Biochemist: The target is pyridoxamine 5-phosphate oxidase from Actinomycetes, possibly just one domain of it.

Target sequence: MQKENVRKLREVLQTLDTVMLTTVDDKYHLVSRPMAVRLADFDGVVRLFAPTDARCVAHIAARAWVNVAYTSPAVSVSLAGLATLVTDHQRVARYWHDGFKPWSAGPTAATLIEISVFEGRSWTVSEPAQQVARRAG

Starting minibinder: NDFIDRVIRKLLEHLIRKFRRRGDPELERIAQEMLQAHRNDDEADFRRAFEEFKKAAKGIRELEMDIAFLERQLQ

Predicted structure:
Amino acid sequence: MQKENVRKLREVLQTLDTVMLTTVDDKYHLVSRPMAVRLADFDGVVRLFAPTDARCVAHIAARAWVNVAYTSPAVSVSLAGLATLVTDHQRVARYWHDGFKPWSAGPTAATLIEISVFEGRSWTVSEPAQQVARRAG
Amino acid sequence: NDFIDRVIRKLLEHLIRKFRRRGDPELERIAQEMLQAHRNDDEADFRRAFEEFKKAAKGIRELEMDIAFLERQLQ
Repeated sequence: MQKENVRKLREVLQTLDTVMLTTVDDKYHLVSRPMAVRLADFDGVVRLFAPTDARCVAHIAARAWVNVAYTSPAVSVSLAGLATLVTDHQRVARYWHDGFKPWSAGPTAATLIEISVFEGRSWTVSEPAQQVARRAG
Repeated sequence: NDFIDRVIRKLLEHLIRKFRRRGDPELERIAQEMLQAHRNDDEADFRRAFEEFKKAAKGIRELEMDIAFLERQLQ
């Protein structure tokens, strides 16, 4: 993955409050829901919180491939990745902040979803799509 | 690529846990061999183990996306 593309993606991601998470359900359908996000220091991992009993947590436990998407008039983002479910309280609390309260009763009732990105794209008004997290051929 | 290498490791760790939980020792062993080859940066051993994995996983729909991802990384 190119450093310049990661830097541009990081700049876009750090401004986002909410993204759409797409998971594969038990009928192999792609389903999406809004998720609160904090991406101040994007390092190739997107971190999201969900209630531990949320359907998306069960989806990821069975099939871990996911997409994270965002769109606005100025910028759009699509991130393909592999989700890992984290329930360790210390790790959950490390990344928790009050902005996640509407999505969960608190860090002890939440699962941290860590999405290791393997491919990311962004589109801006003034430039064509940018490729991120691609294996060099 | 550090991002792709991380995803491969996370995928194999996920598969090992899934096969252990479901009691599939053949697929668990092969996934462990792939993970070890990946950690050792041993492409030849990884490819050998991956061919074995594809044979053992033949017809298992749940593993098709995992196999497709790994196949792409070796092409």

Structural biologist: Every structure and outcome here is predicted rather than measured, so any effect on binding is presumably just a reasonable guess.

Biochemist: What does Asn1Phe/Arg61Asp/Asp66His do to the binder?

Structural biologist: It underperforms the starting design badly in silico. In that design, our template, N-terminal Asn1 grazes the target's Met1, while on helix 4 Arg61 rests on the target's Tyr28 and Asp66 hydrogen-bonds to its Trp65. The mutant has no reliable docking position, and the three substitutions cannot be judged separately.

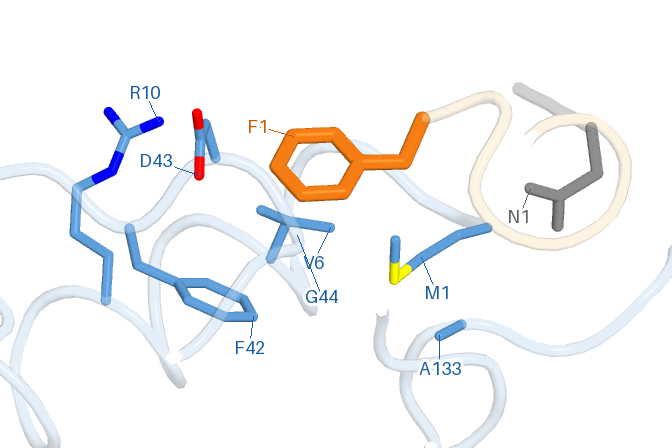
Asn1Phe overlaid on the template's pose near the target's Met1 and Gly44, with the old side chain gray, the new one orange and target residues blue. Dashes in these pictures mark polar contacts in a single prediction; some don't hold up in repeat predictions, and the text doesn't count them.

Biochemist: What about Phe69Val, on helix 4?

Structural biologist: This underperforms by a wide margin in silico. Phe69 lies against the target's Trp65 and Phe118, and with valine the binder finds no convincing pose. A short, branched side chain probably cannot span those rings.

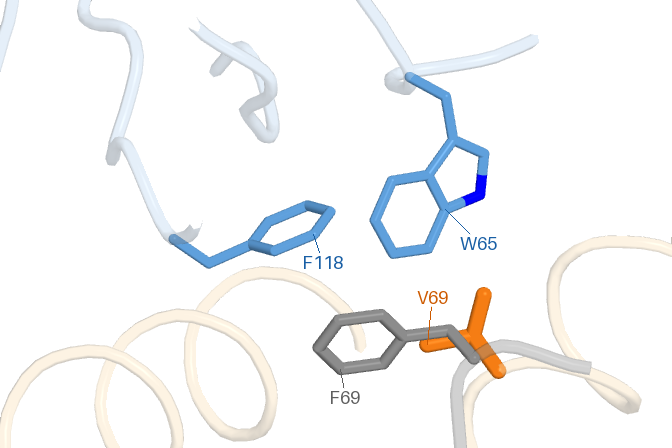
Phe69Val beside the target's Trp65 and Phe118.

Biochemist: And Phe69Trp?

Structural biologist: It outperforms the template in silico and takes its place. Tryptophan keeps both aromatic partners, and the backbone of binder Glu62 gains a hydrogen bond to the target's Tyr28. The broader ring plausibly covers this patch more fully.

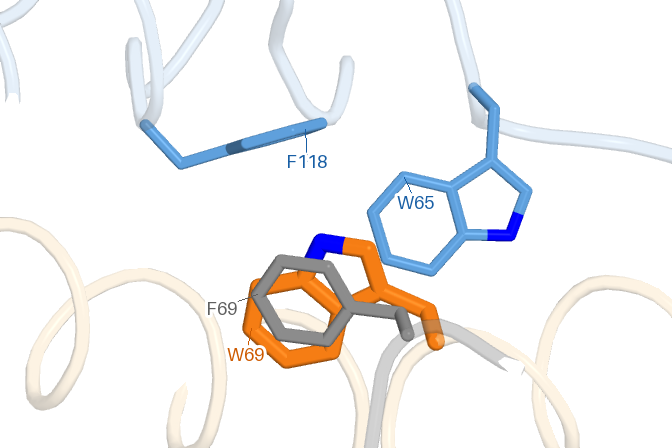
Phe69Trp with the target's Trp65 and Phe118.

Biochemist: How does Asn1Asp/Arg6Asp/Glu62Arg fare?

Structural biologist: It heavily underperforms in silico. Arg6, on helix 1, hydrogen-bonds to the backbone of the target's Asp43 and Gly44 and lies against its Val45 and Ser116. Aspartate there only brushes Ser116. Asp1 has no stable partner, Arg62 loses the bond to Tyr28, and binder Val7 leaves the target's Trp65. Binder Lys10 gains a bond to Ser116, evidently too little to compensate.

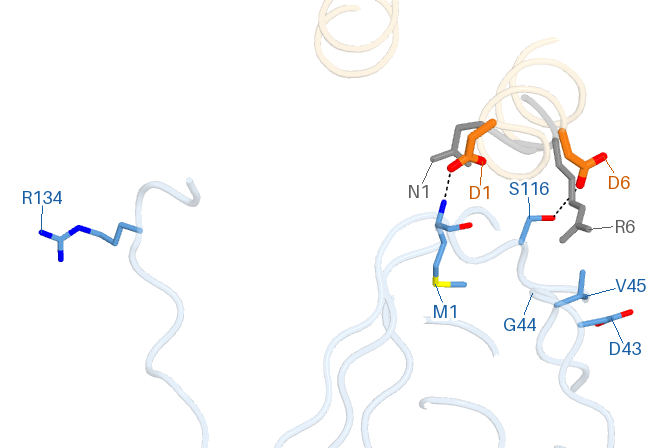
Arg6Asp and Asn1Asp near the target's Met1, Asp43, Gly44 and Ser116.

Biochemist: What happens with Arg6Asn alone?

Structural biologist: That underperforms in silico. Asparagine loses the backbone bonds and only skims the target's Ser116, although binder Lys10 again bonds to that serine. Polarity alone seems insufficient without arginine's reach.

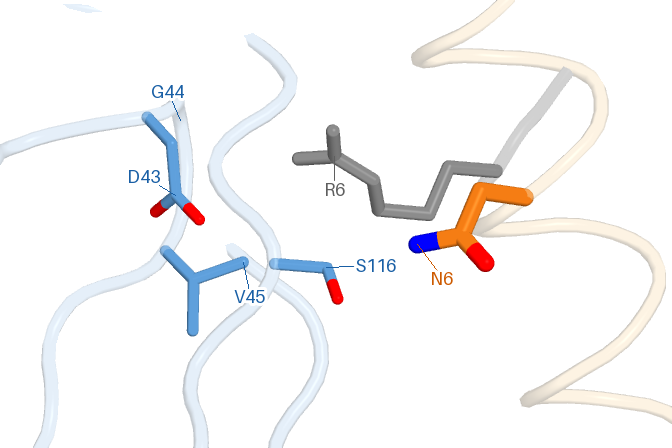
Arg6Asn near the target's Asp43, Gly44, Val45 and Ser116.

Biochemist: And Phe3Asn/Val7Thr/Lys10His, all on helix 1?

Structural biologist: In silico, the mutant underperforms. Phe3 sits against the target's Met1, Val6 and Gly44, whereas asparagine just grazes its Val117. Val7 nestles among the target's Trp65, Leu82, Ser116 and Phe118, and threonine keeps only Leu82 and Phe118. His10 removes a positive charge near the target's Arg91 and bonds to Ser116. Binder Arg21 and Glu62 also gain polar contacts, but the lost nonpolar packing may matter more.

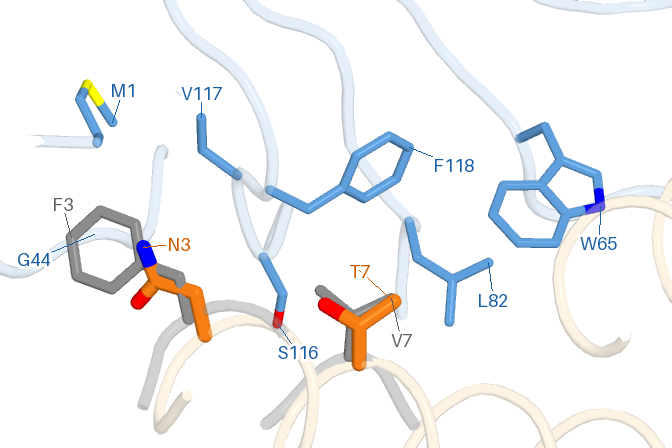
Val7Thr and Phe3Asn among the target's Met1, Trp65, Leu82 and Phe118.

Biochemist: What about Arg17Leu, farther along that helix?

Structural biologist: It performs on a par with the template in silico and is not kept. Arg17 only brushes the target's Thr84 and leucine has no lasting contact, so little seems to depend on this position.

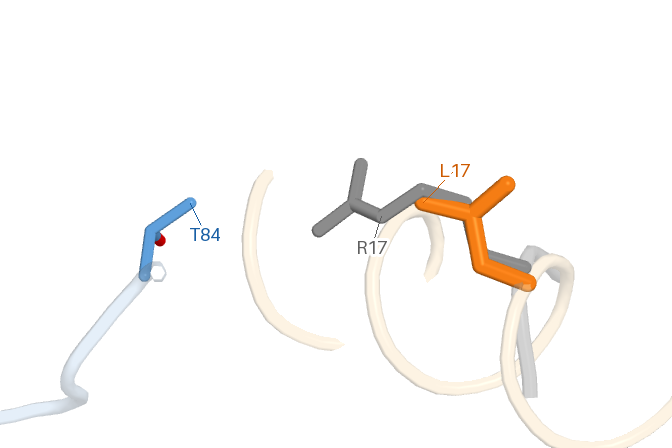
Arg17Leu near the target's Thr84.

Biochemist: Does Phe3Tyr change anything?

Structural biologist: It roughly matches the template in silico, so phenylalanine stays. Tyrosine retains the target's Val6 and Gly44 but loses its Met1, and the hydroxyl brings no new hydrogen bond.

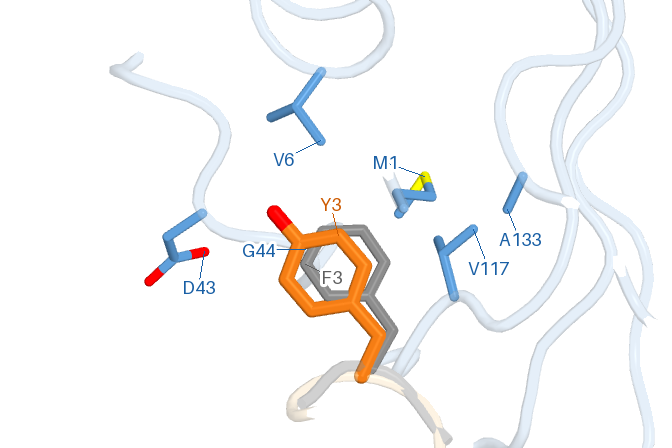
Phe3Tyr beside the target's Met1, Val6 and Gly44.

Biochemist: How about Leu11Tyr?

Structural biologist: It underperforms severely in silico. Leu11, on helix 1, fits against the target's Trp65 and Leu82, and the mutant cannot be docked with confidence. A rigid ring with a polar tip is probably too much for that space.

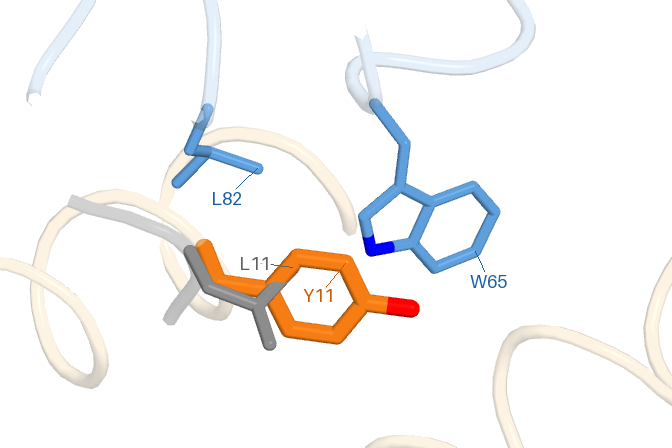
Leu11Tyr with the target's Trp65 and Leu82.

Biochemist: And Ile4Thr?

Structural biologist: This one underperforms in silico. Ile4, early in helix 1, leans on the target's Phe118, while threonine holds no steady contact. Both are branched, so the cost likely comes from losing size and nonpolar surface.

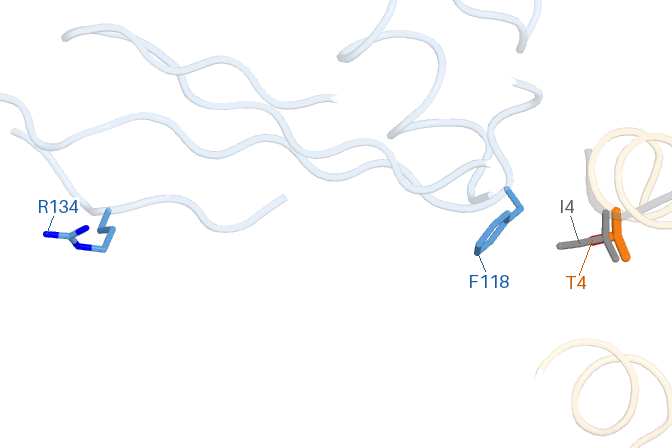
Ile4Thr near the target's Phe118.

Biochemist: What does Lys10Arg do?

Structural biologist: In silico it is about level with the template, which stays unchanged. Arginine adds a salt bridge to the target's Glu114 and a hydrogen bond to its Ser116. However, the positive charge remains near the target's Arg91, and binder Arg6 loses its bond to Gly44. The gains and costs may cancel.

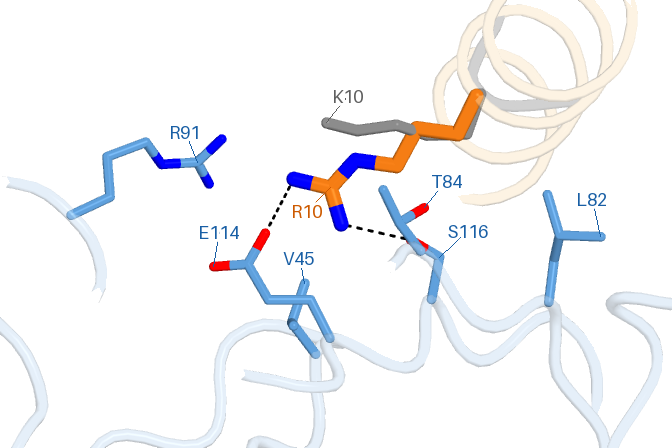
Lys10Arg among the target's Arg91, Glu114 and Ser116.

Biochemist: And Arg6Ala?

Structural biologist: It underperforms the template in silico. Alanine keeps none of arginine's contacts, and binder Val7 slips off the target's Trp65. Together with asparagine and aspartate, this suggests that short side chains cannot reach the target's Asp43 and Gly44 loop.

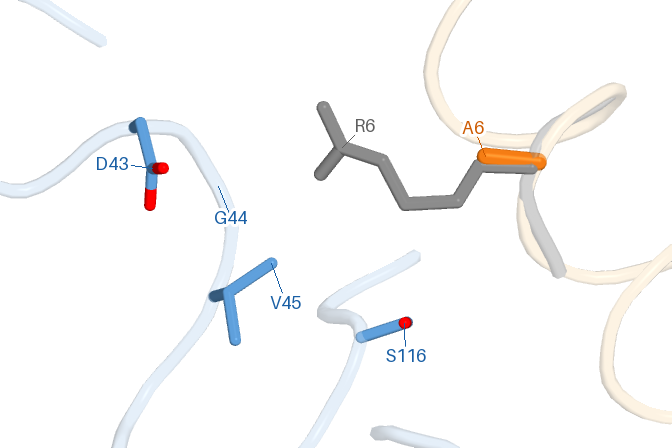
Arg6Ala near the target's Asp43, Gly44, Val45 and Ser116.

Biochemist: What about Asp66His by itself?

Structural biologist: It underperforms sharply in silico. Histidine keeps the hydrogen bond to the target's Trp65 and even packs against it, so the local contacts do not explain the result. The losses are on helix 1: Arg6 lets go of the target's Gly44, Val7 of its Trp65 and His14 of its Ala64. The larger side chain may shift how the binder sits.

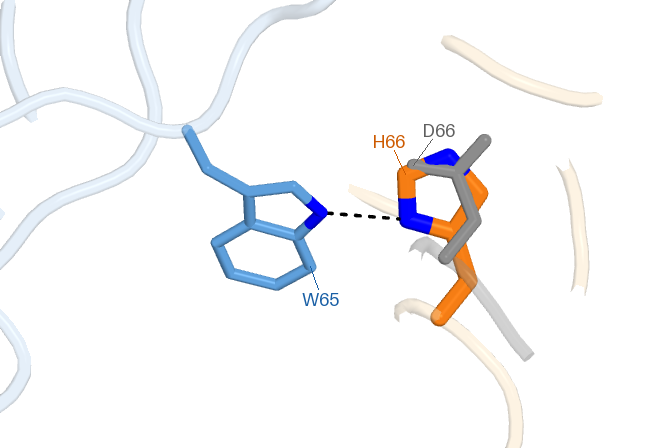
Asp66His beside the target's Trp65.

Biochemist: How does Phe3Met compare?

Structural biologist: Methionine outperforms phenylalanine in silico, making this mutant the new template. It keeps the target's Met1 and trades Val6 and Gly44 for Val117 and Phe118. Binder Lys18, Arg21 and Glu62 also gain contacts with the target's Ala62, Ala61 and Arg63, respectively. A flexible, nonpolar chain may let helix 1 settle better than a ring does.

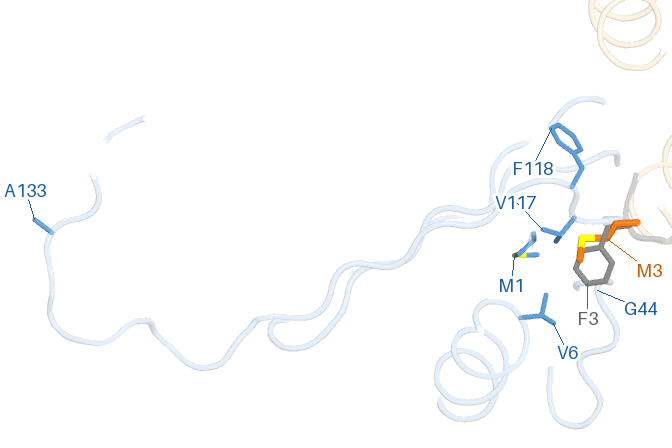
Phe3Met among the target's Met1, Val6, Gly44, Val117 and Phe118.

Biochemist: And Val7Ile/Arg21Lys/Glu62Gln?

Structural biologist: The combination greatly underperforms in silico. Ile7 keeps the target's Leu82 and Phe118 but loses its Trp65 and Ser116, and binder Trp69 comes off Phe118. Lys21 lacks arginine's bond to the backbone of the target's Ala61, and neutral Gln62 gives up the salt bridge to its Arg63. Crowding at position 7 is plausible, but any of the three could contribute.

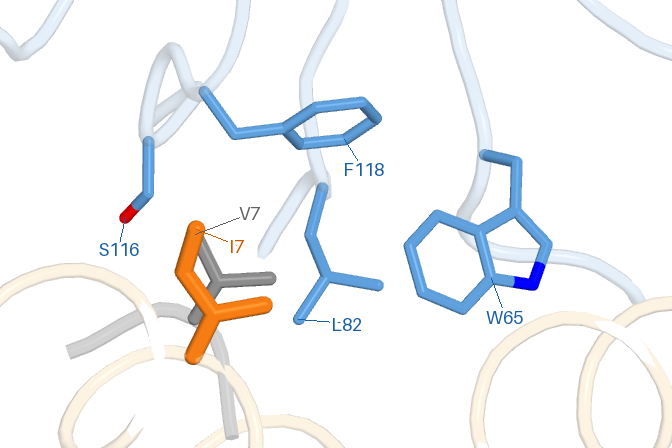
Val7Ile among the target's Trp65, Leu82, Ser116 and Phe118.

Biochemist: What about Arg17Asn/Lys18Ala/Arg61Lys?

Structural biologist: This mutant also underperforms heavily in silico. None of the new side chains holds the target, so Lys18's backbone bond and packing at its Ala62 disappear, as do Arg61's contact with Tyr28 and Arg17's light touch on Thr84. Binder His14 and Arg21 both leave the target's Ala61. That edge of the interface seems to loosen, although binder Ile4 picks up the target's Phe118.

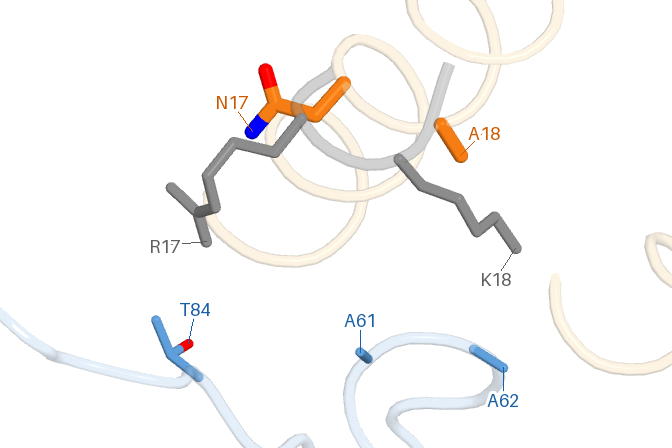
Lys18Ala and Arg17Asn near the target's Ala61, Ala62 and Thr84.

Biochemist: How does His14Arg/Lys18Ile/Ile60Leu do?

Structural biologist: It outperforms the template in silico and is carried forward. His14 rests on the target's Ala61 and Ala64. Arginine keeps Ala64 and hydrogen-bonds to the backbone of the target's Ile60, Ala61 and Ala62, at a helix end where exposed carbonyls suit a positive group. Ile18 gives up lysine's hold on Ala62, and binder loop position 60 has no steady contact either way. Binder Ile4 gains the target's Phe118, while Arg21 and Glu62 lose its Ala61 and Arg63. Arg14 is the likeliest contributor, but no mutant isolates it.

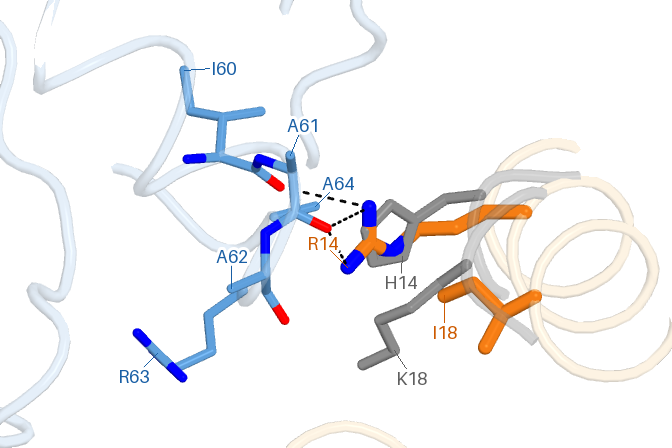
His14Arg and Lys18Ile along the target's Ile60 to Ala64.

Biochemist: And Lys10Arg/Leu11Val/Asp66Glu?

Structural biologist: In silico it underperforms by a long way. Arg10 forms a salt bridge with the target's Glu114, Val11 still touches its Trp65 and Leu82, and Glu66 still bonds to Trp65. Yet binder Val7 loses both Trp65 and Leu82, and Arg14 loses the target's Ile60. Lys10Arg alone is neutral in an earlier template, so suspicion falls on the shorter residue at 11 or the longer one at 66.

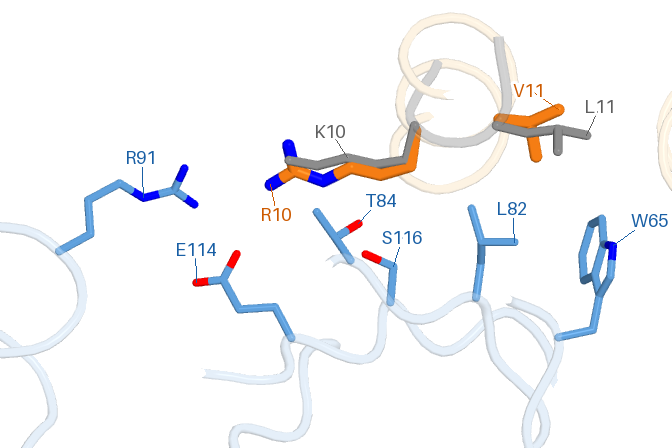
Lys10Arg and Leu11Val near the target's Trp65, Leu82 and Glu114.

Biochemist: What about Leu11Trp/Arg61Tyr/Asp66Phe?

Structural biologist: It drastically underperforms in silico. In the template, Leu11 and Asp66 both meet the target's Trp65, while Arg61 only grazes its Tyr28. The mutant has no dependable pose. Bulky rings around Trp65 probably interfere, in line with Leu11Tyr and Asp66His, although the individual effects are unresolved.

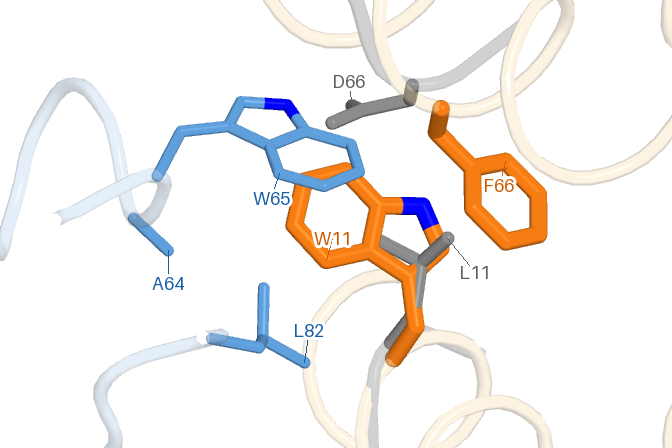
Leu11Trp and Asp66Phe near the target's Ala64, Trp65 and Leu82.

Biochemist: Which design comes out best overall?

Structural biologist: The one carrying Phe3Met/His14Arg/Lys18Ile/Ile60Leu/Phe69Trp. It far outperforms the starting design in silico, and its interface is predicted with confidence.

Final sequence: NDMIDRVIRKLLERLIRIFRRRGDPELERIAQEMLQAHRNDDEADFRRAFEEFKKAAKGLRELEMDIAWLERQLQ

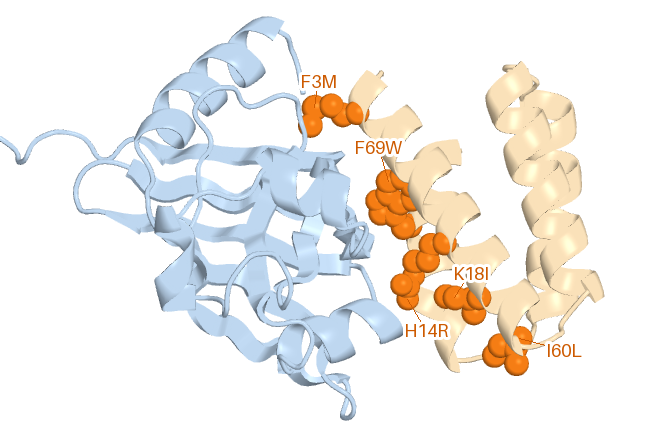
The whole final complex, with the target pale blue, the binder pale orange and the side chains that differ from the start as orange spheres.

Biochemist: So what does this target want from a binder?

Structural biologist: The predictions favor a close nonpolar fit around the target's Trp65, Leu82 and Phe118. Helix 1 supplies Ile4, Val7 and Leu11, and helix 4 supplies Met65 and a large aromatic at 69, where tryptophan does best. Binder position 3 favors flexible methionine, which in the final design rests on the target's Met1 and Val117.

Around that core, they favor compact Asp66 bonding to the target's Trp65, and long side chains that donate hydrogen bonds to its backbone. Arg6 reaches Asp43 and Gly44, and Arg14, on less direct evidence, serves the stretch from Ile60 to Ala62.

They disfavor short residues at binder positions 6 and 69, a small polar one at 4, and rings at 11 or 66. Val7 looks best left alone, though it is only changed alongside other substitutions, while positions 10 and 17 show some tolerance. Keeping or adding a local contact is not enough, since several mutants do so and still underperform in silico while Val7 loses its hold on the target's Trp65.